How does an antibody grip a mostly helical surface where nonpolar side chains sit among charged and polar ones? Covering the nonpolar groups releases water, but covering a polar group carries a cost unless it finds a partner. The hemerythrin HHE cation-binding protein from Chromatiales poses this problem to an antibody Fv.

Target sequence: MQTIQDFFTHDHRDCDHRLADLETSVADKDWAAAENACVQFQHDLERHLQREETLLFPAIETFTGSSGGPTEVMRREHDQMRALLADVRDTLARQEVDACLGNIETLMTLIQLHNVKEEQILYPMADKHLSGQRDALMDQVRTLAPA

Starting antibody: VH: QVQLQESGPGLVAPSQSLSITCTVSGFSLTSYTVNWVRQPPGKGLEWLGMISTGGTAYYNSALKSRLSISKDNSKSQVFLKMNSLHTDDTARYYCARMYIASLDYWGQGTTVTVSS VL: DIVLTQSPASLSASVGETVTITCRASGNIDYIVAWYQQKQGKSPQLLVYYTSFLEDGVPSRFSGSGSGTQYSLKINSLQPDDFGSYYCQHFDVKITFGGGTKLEIK

Backbone model:
């Protein structure tokens, strides 16, 4: 049986690989590859965020009894990621190498710190508290189409 | 049953090195991180360091130059080494398992006395 | 590095009273707080993780709360078994402990 932690940690690694491909392409000034990598990263990141925001976080909020706790922090950081990705896209479209790499580095740091909190705390907590609902939740997560 | 048990030397002379072994059972060192914590007599808890599931060690910044943490996953053992001992290193030394950013199981600890 | 300041350092109370122990952080710690009980001569035992979740087997008279830099452990209707030392803890790759609170019977 696949755990919440296993699934979502794998999702994080997939997003990490996409962002690393984007960084490499921008550093090499391979603009066609960079644009393709950015589209793939944006697609994978947004699907990951939607899985959390629409399915996982509401399930967590049920056992915490509040939307103003840990999931509020995660949702705020998700919005920061979207804003930073917009900055990456703007500088990529202008082919501004140094600015784009700076924005990518800032985004990578935010994602890494965010992922530690989810992987070490929130996902294990969800697996512990949602064990009776896990299979049904994960079926919905796997089939979720991006909005 | 999750268990952790520390084994150390008891009495050690100043300037020598300390080696403590934490033997674990009921969980895998590839799945959980283990932390070292000490407590001087009558004082509070002081974190020493940890070793990640992947084998990367992290240390208390004030003690980093004297500490080494390693593990042997196949023997279910985690090792603490501390060099250049002082008498104020006298403490009870614990190993503990981390889960959800918290230390959910602790060994009973082993007392180390640093004295001539 | 985050510093945790625990107060009070020592507290006397009677069986049946309600007490509150506080843990103040030098910066925002985002609910990543645990609380431990340590009885004389014993290893610490986890009571509360992630601010407010009780570890299995911990009586419901214990509760944790807080946000930002201010966190608390509350013990309702003190029992004889509740006397001992209490520590708060934060995790950010490294672990930091509060200085402890000794809870003694009055």
């Amino acid at each position: 049986m696949q755990t919440i932690q296993d699934f979502f940690t794998h999702d994080h690694r997939d997003c990490d690989h996409r962002l690393a491909d984007l960084e490499t392409s921008v550093a090499d000034k391979d603009w066609a590859a960079a644009e393709n990598a950015c589209v793939q990263f944006q697609h994978d990141l947004e699907r990951h965020l939607q899985r959390e925001e629409t399915l996982l976080f509401p399930a967590i909020e049920t056992f915490t009894g509040s939307s103003g706790g840990p999931t509020e922090v995660m949702r705020r950081e998700h919005d920061q990621m979207r804003a930073l990705l917009a900055d990456v896209r703007d500088t990529l479209a202008r082919q501004e190498v140094d600015a784009c790499l700076g924005n990518i580095e800032t985004l990578m740091t935010l994602i890494q710190l965010h992922n530690v909190k989810e992987e070490q705390i929130l996902y294990p907590m969800a697996d512990k508290h949602l064990s009776g609902q896990r299979d049904a939740l994960m079926d919905q997560v796997r089939t979720l189409a991006p909005a | 049953q999750v268990q952790l048990q520390e084994s150390g030397p008891g009495l050690v002379a100043p300037s020598q090195s300390l080696s403590i072994t934490c033997t674990v059972s009921g969980f895998s060192l590839t799945s959980y991180t283990v932390n070292w914590v000490r407590q001087p007599p009558g004082k509070g808890l002081e974190w020493l360091g940890m070793i990640s599931t992947g084998g990367t060690a992290y240390y208390n910044s004030a003690l980093k130059s004297r500490l080494s943490i390693s593990k042997d996953n196949s023997k279910s053992q985690v090792f603490l080494k501390m060099n250049s001992l002082h008498t104020d290193d006298t403490a009870r030394y614990y190993c503990a398992r981390m889960y959800i950013a918290s230390l959910d199981y602790w060994g009973q600890g082993t007392t180390v006395t640093v004295s001539s | 590095d985050i510093v945790l300041t625990q107060s009070p350092a020592s507290l006397s109370a009677s069986v049946g009273e309600t007490v509150t122990i506080t843990c103040r952080a030098s910066g925002n710690i985002d609910y990543i707080v645990a609380w431990y009980q340590q009885k004389q001569g014993k290893s610490p035992q986890l009571l509360v993780y992630y601010t407010s979740f009780l570890e299995d087997g911990v009586p419901s008279r214990f509760s944790g709360s807080g946000s930002g830099t201010q966190y608390s452990l509350k013990i309702n209707s003190l029992q004889p078994d509740d006397f001992g030392s209490y520590y708060c803890q934060h995790f950010d790759v490294k672990i930091t402990f509060g200085g402890g609170t000794k809870l003694e019977i009055k």

All structures here are computed, not measured, and every reported effect rests on a prediction model's score for the interface. Numbering runs sequentially along each chain. The parent is the best design so far, initially the starting antibody.

## Variant 1

Heavy-chain I100 touches target I121, P124 and M125. Light-chain Y49 meets M125 and hydrogen-bonds to H129, while light-chain Y50 contacts P70, I121 and M125. What follows from heavy-chain I100V with light-chain Y49F and Y50H?

The variant is far inferior by the score, and its placement is uncertain. Reduced nonpolar coverage and a missing hydroxyl are plausible causes, but cannot be separated.

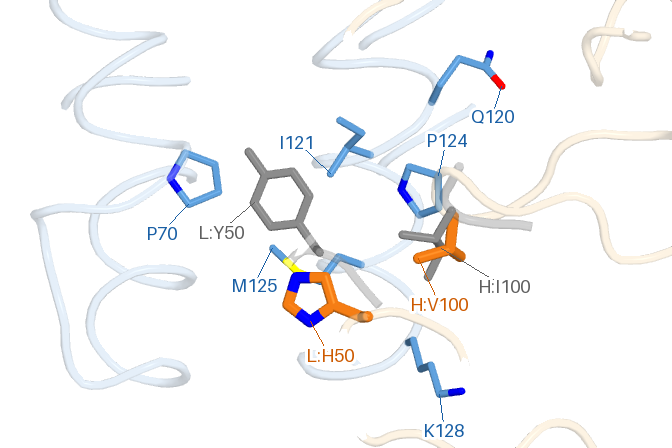
Heavy-chain I100V and light-chain Y50H near target P70, I121, P124 and M125, with old side chains gray, new ones orange and target residues blue. Dashes in these pictures mark polar contacts in a single prediction; some don't hold up in repeat predictions, and the text doesn't count them.

## Variant 2

Light-chain I32, in CDR-L1, rests against target I121. How does I32E fare?

It is predicted to be harmless, but no improvement, so the parent stays. Glutamate still touches I121, perhaps through its methylene groups, while light-chain D30 loses its salt bridge to target K117.

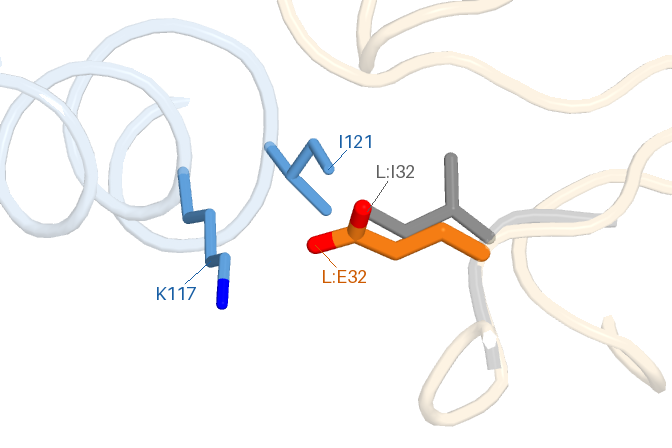
Light-chain I32E beside target K117 and I121.

## Variant 3

Heavy-chain A101, in CDR-H3, also touches target I121. What does A101H do?

It is predicted to weaken binding greatly, and no reliable pose emerges. A position filled by a methyl group probably lacks room for a polar ring.

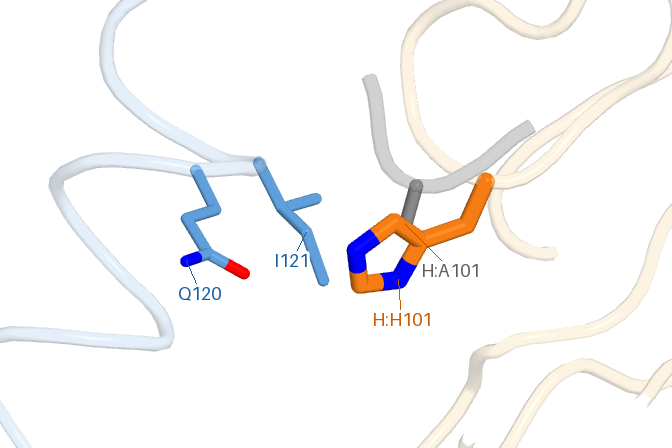
Heavy-chain A101H beside target Q120 and I121.

## Variant 4

In the light chain, I32 contacts target I121, F53 contacts F63, T64, M125 and H129, and E55 pairs with K128. What is the effect of I32F, F53Q and E55D together?

The combination is predicted to be harmful and leaves the docking uncertain. Crowding at 32, lost hydrophobicity at 53 or shorter reach at 55 could each contribute.

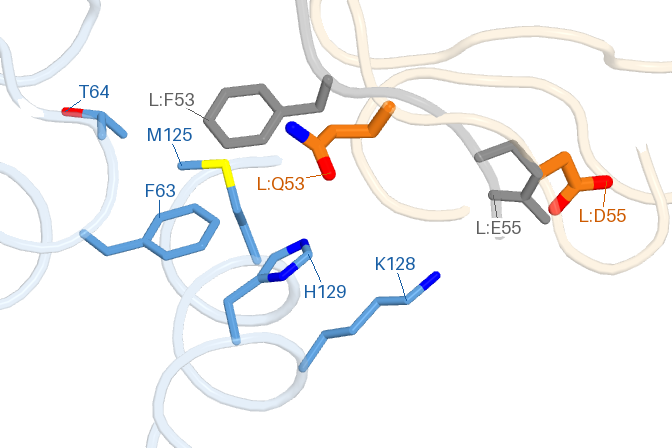
Light-chain F53Q and E55D near target F63, T64, M125, K128 and H129.

## Variant 5

Light-chain N28 makes no lasting target contact, and light-chain E55 forms a salt bridge with target K128. What happens with N28Y and E55V?

The pair is expected to enhance affinity greatly and becomes the parent. Neither new side chain holds the target, so direct contacts do not explain the gain. Elsewhere, heavy-chain T33 hydrogen-bonds to target Q120, and heavy-chain Y58 hydrogen-bonds to Q112 and touches V116. Light-chain D30 leaves both target K117 and the like-charged E77, suggesting that the antibody settles differently.

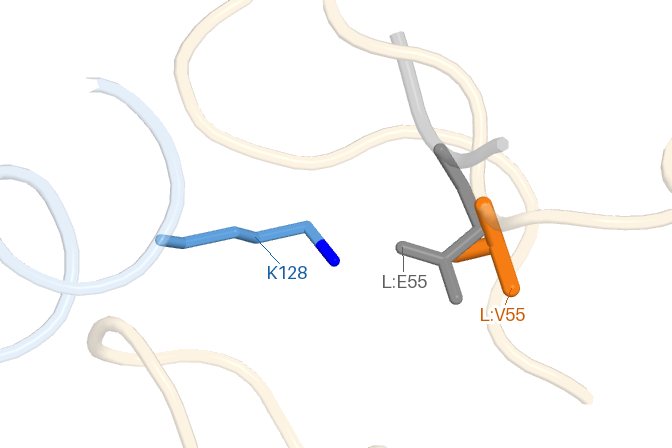
Light-chain E55V beside target K128.

## Variant 6

Light-chain D30 now lies against target P70 and V73. What does D30Y bring?

This mutation is predicted to strengthen binding and is carried forward. Tyrosine keeps both contacts, adds G69 and hydrogen-bonds to R76, although some light-chain contacts with I121 and M125 lapse. A ring probably suits this nonpolar patch better than a carboxylate, while the hydroxyl can reach its polar rim.

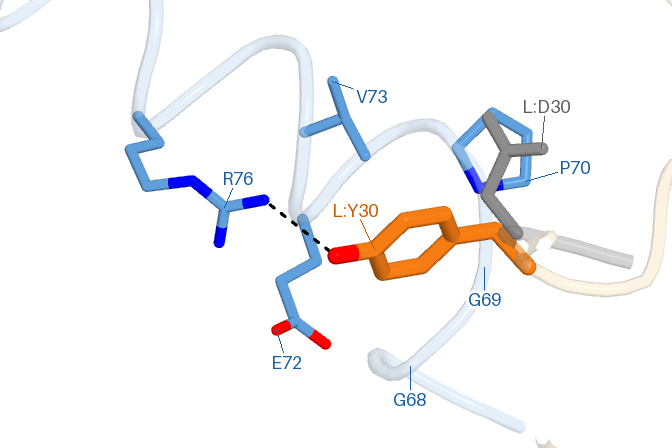
Light-chain D30Y among target G69, P70, V73 and R76.

## Variant 7

Light-chain F53, in CDR-L2, touches target F63 and H129. How does F53L compare?

It is about level by the score and is not adopted. Leucine keeps both contacts, suggesting that nonpolar bulk suffices here without a ring.

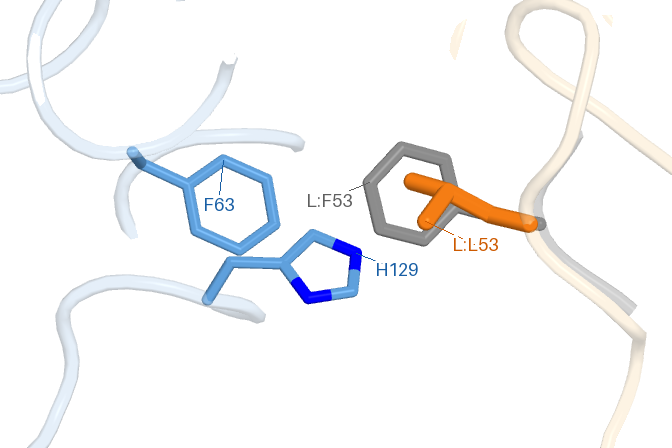
Light-chain F53L beside target F63 and H129.

## Variant 8

Heavy-chain I100 makes a backbone hydrogen bond with target Q120 and contacts P124, M125 and K128. Light-chain Y50 meets T64, P70 and M125, and light-chain F53 meets F63 and H129. What do heavy-chain I100M and light-chain Y50F and F53Y do?

They are expected to reduce affinity sharply, and the complex has no dependable pose. Although each mutation looks conservative, together they may disturb a close fit.

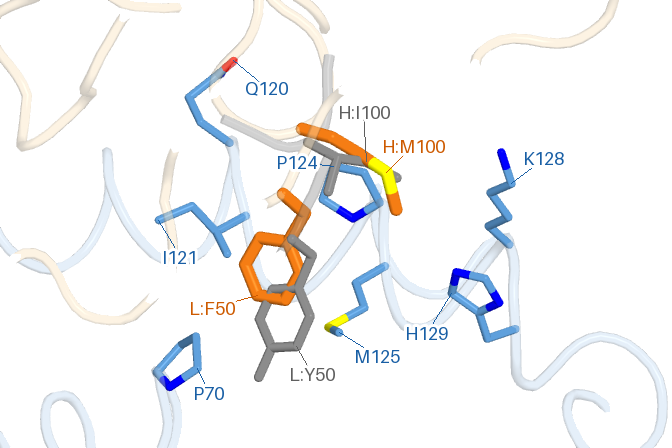
Heavy-chain I100M and light-chain Y50F near target P70, Q120, P124, M125 and K128.

## Variant 9

Heavy-chain Y99 lies against target P124 and K128. Light-chain Y28 only grazes G68, and light-chain V55 has no stable contact. What comes of heavy-chain Y99F with the light-chain reversions Y28N and V55E?

The variant is superior by the score and becomes the parent. F99 keeps both contacts, while N28 and E55 make no persistent ones. Dropping a hydroxyl may ease burial against proline, but Y99F is not tested alone. The mutations from variant 5 are evidently dispensable in this background.

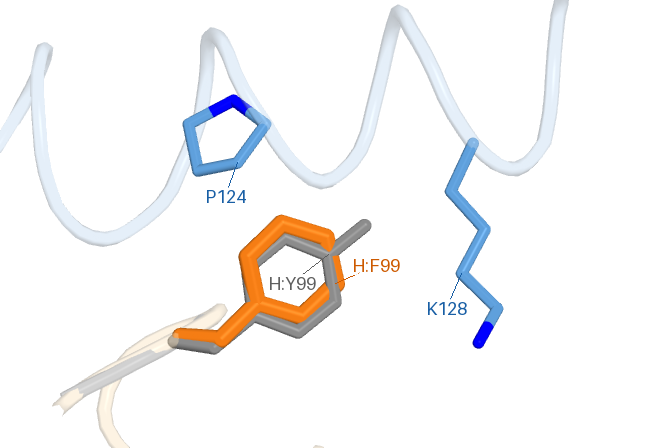
Heavy-chain Y99F beside target P124 and K128.

## Variant 10

Light-chain Y31 covers the target loop at S66, G68 and G69. Light-chain Y49, a framework residue, touches K128 and hydrogen-bonds to H129. How do Y31E and Y49R fare?

They are predicted to be very harmful. E31 hydrogen-bonds to S66 and retains G69, but R49 loses touch, and heavy-chain T33 releases target Q120. The new hydrogen bond apparently cannot offset these losses.

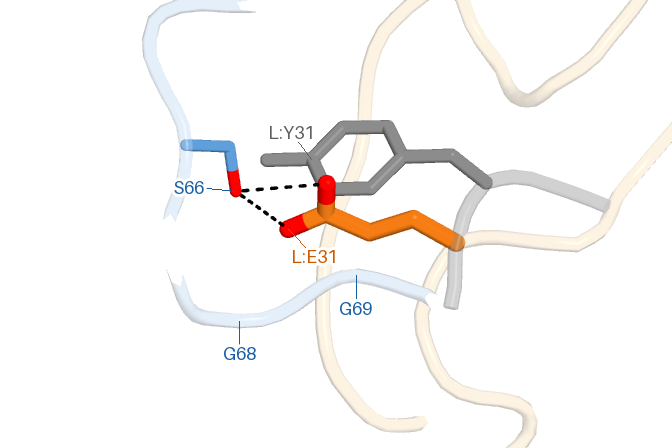
Light-chain Y31E beside target S66, G68 and G69.

## Variant 11

Heavy-chain T56 brushes target Q112, while light-chain Y31 and Y49 still hold the loop and the K128/H129 pair, respectively. What about heavy-chain T56H with light-chain Y31K and Y49K?

This variant is far inferior by the score. H56 settles against Q112, but K31 disengages and K49 sits near the like-charged K128. Lost ring contacts and repulsion may both contribute.

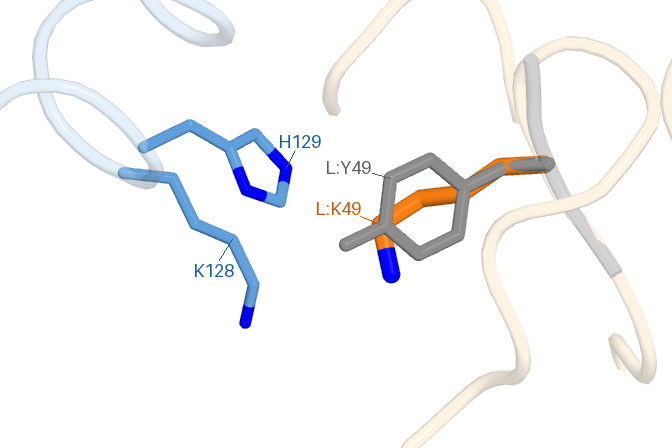
Light-chain Y49K beside target K128 and H129.

## Variant 12

Heavy-chain Y58 contacts target L113 and V116, heavy-chain F99 contacts P124 and K128, and light-chain Y31 covers the loop. What results from heavy-chain Y58G and F99Y with light-chain Y31D?

The set is predicted to weaken binding. G58 loses its contacts, Y99 keeps only P124, and D31 keeps only G69. Thinner coverage is a likely cause, though no single mutation can be blamed.

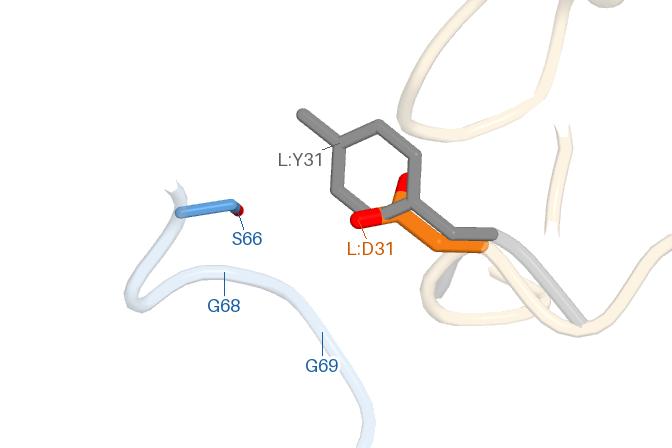
Light-chain Y31D beside target S66, G68 and G69.

## Variant 13

Light-chain D92, in CDR-L3, forms a salt bridge with target K117. What is the effect of D92Y?

It is expected to reduce affinity. Tyrosine lies against K117 and hydrogen-bonds to both K117 and E77, but these neutral contacts seem to be worth less than the charge pair.

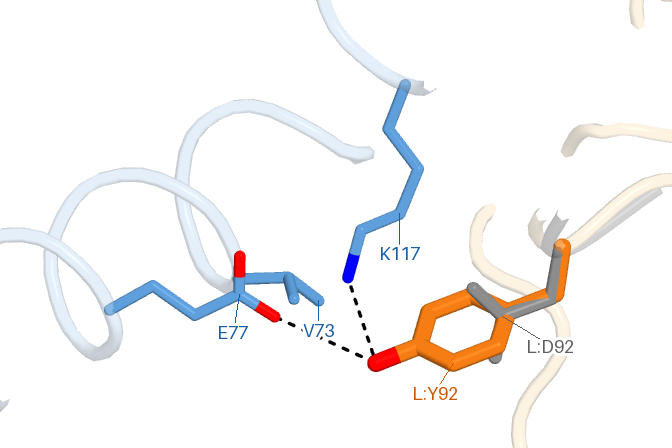
Light-chain D92Y near target V73, E77 and K117.

## Variant 14

Heavy-chain M98 touches target Q120. Light-chain Y30 contacts G69, P70, V73 and R76, and light-chain Y31 covers the adjoining loop. How do heavy-chain M98Q and light-chain Y30G and Y31R perform?

They are predicted to weaken binding substantially. Q98 hydrogen-bonds to Q120, but G30 merely skims G69 and P70, and R31 finds no lasting partner. Removing two neighboring rings probably uncovers much of this patch.

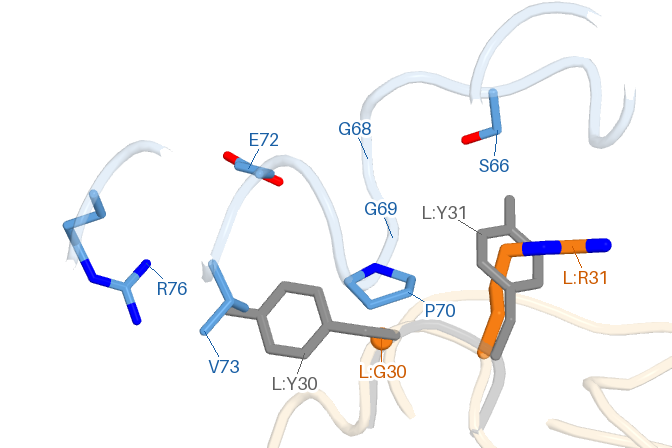
Light-chain Y30G and Y31R near target S66, G68, G69, P70, V73 and R76.

## Variant 15

Light-chain Y49 leans on target K128 and hydrogen-bonds to H129. What does Y49D do alone?

It is predicted to be very harmful. Aspartate engages neither residue despite the lysine's opposite charge, and heavy-chain T33 again releases target Q120. Since the variants with F, R or K here also fare poorly, tyrosine's combination of ring, reach and hydroxyl probably matters.

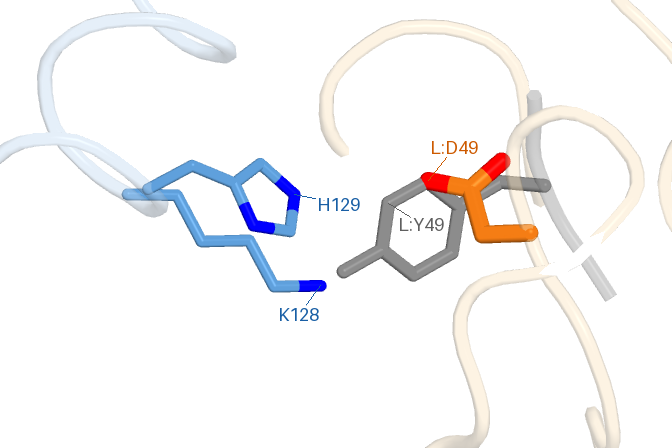
Light-chain Y49D beside target K128 and H129.

## Variant 16

Heavy-chain F99 and I100 both touch target P124 and K128, and I100 also meets M125 and bonds to the Q120 backbone. What follows from F99I and I100T?

The pair is inferior by the score. The backbone bond and the P124 and M125 contacts survive, but both residues lose K128. Light-chain E55 regains its salt bridge to that lysine, apparently too little to compensate for smaller side chains.

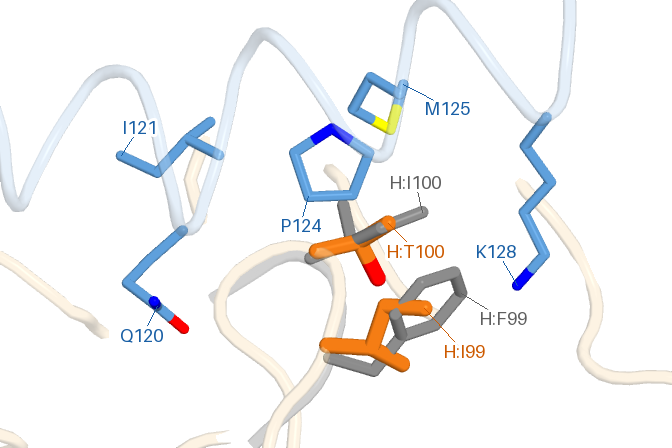
Heavy-chain F99I and I100T near target Q120, P124, M125 and K128.

## Variant 17

Neither heavy-chain G54 nor light-chain I29 consistently touches the target. What do heavy-chain G54S and light-chain I29A change?

They are predicted to be neutral, so the parent stays. Both positions remain out of contact, which probably explains the tolerance.

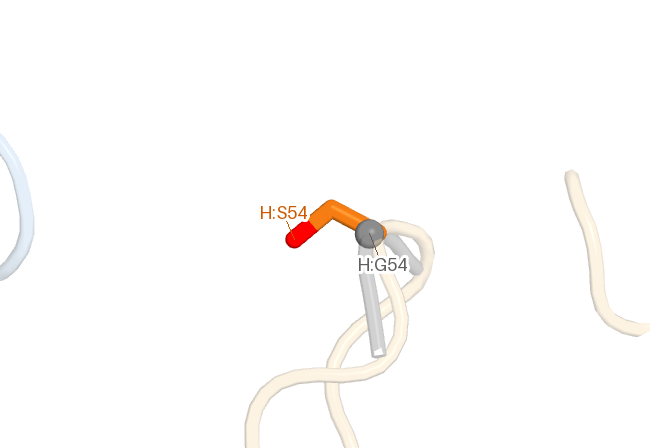
Heavy-chain G54S, with no target residue close enough to be drawn.

## What this target wants

Variant 9 is the best overall, far superior to the start by the score and with a confidently modelled interface. It differs from the start only by light-chain D30Y and heavy-chain Y99F.

Final antibody: VH: QVQLQESGPGLVAPSQSLSITCTVSGFSLTSYTVNWVRQPPGKGLEWLGMISTGGTAYYNSALKSRLSISKDNSKSQVFLKMNSLHTDDTARYYCARMFIASLDYWGQGTTVTVSS VL: DIVLTQSPASLSASVGETVTITCRASGNIYYIVAWYQQKQGKSPQLLVYYTSFLEDGVPSRFSGSGSGTQYSLKINSLQPDDFGSYYCQHFDVKITFGGGTKLEIK

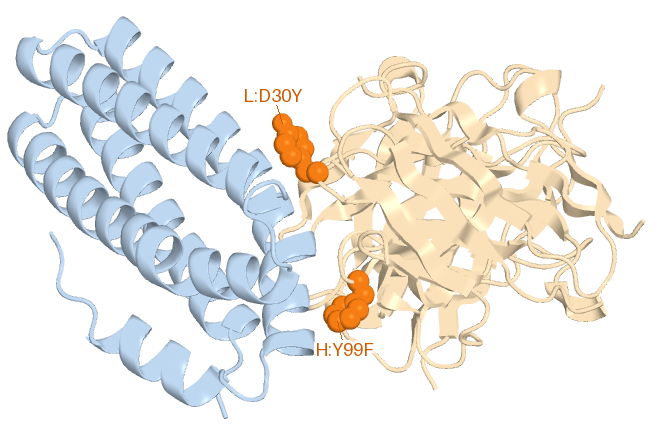
The final complex, with the target pale blue, the antibody pale orange and the side chains that differ from the start as orange spheres.

In the light chain, the predictions favor Y30 over target P70 and V73, Y49 reaching K128 and H129, and an acid at 92 facing K117. Single mutations support each choice. Position 53 accepts phenylalanine or leucine against F63. Combined mutations offer weaker support for keeping Y31 on the glycine-rich loop and Y50 against P70 and M125.

In the heavy chain, the predictions favor a small residue at 101, whose backbone joins that of I100 in bonding to target Q120. They also favor, on evidence from combinations, nonpolar F99 and I100 around P124 and an aromatic Y58 over L113 and V116.

The changes to avoid, by these predictions, are enlarging heavy-chain A101, giving up the charge of light-chain D92, and replacing the contacting tyrosines with charged residues or glycine.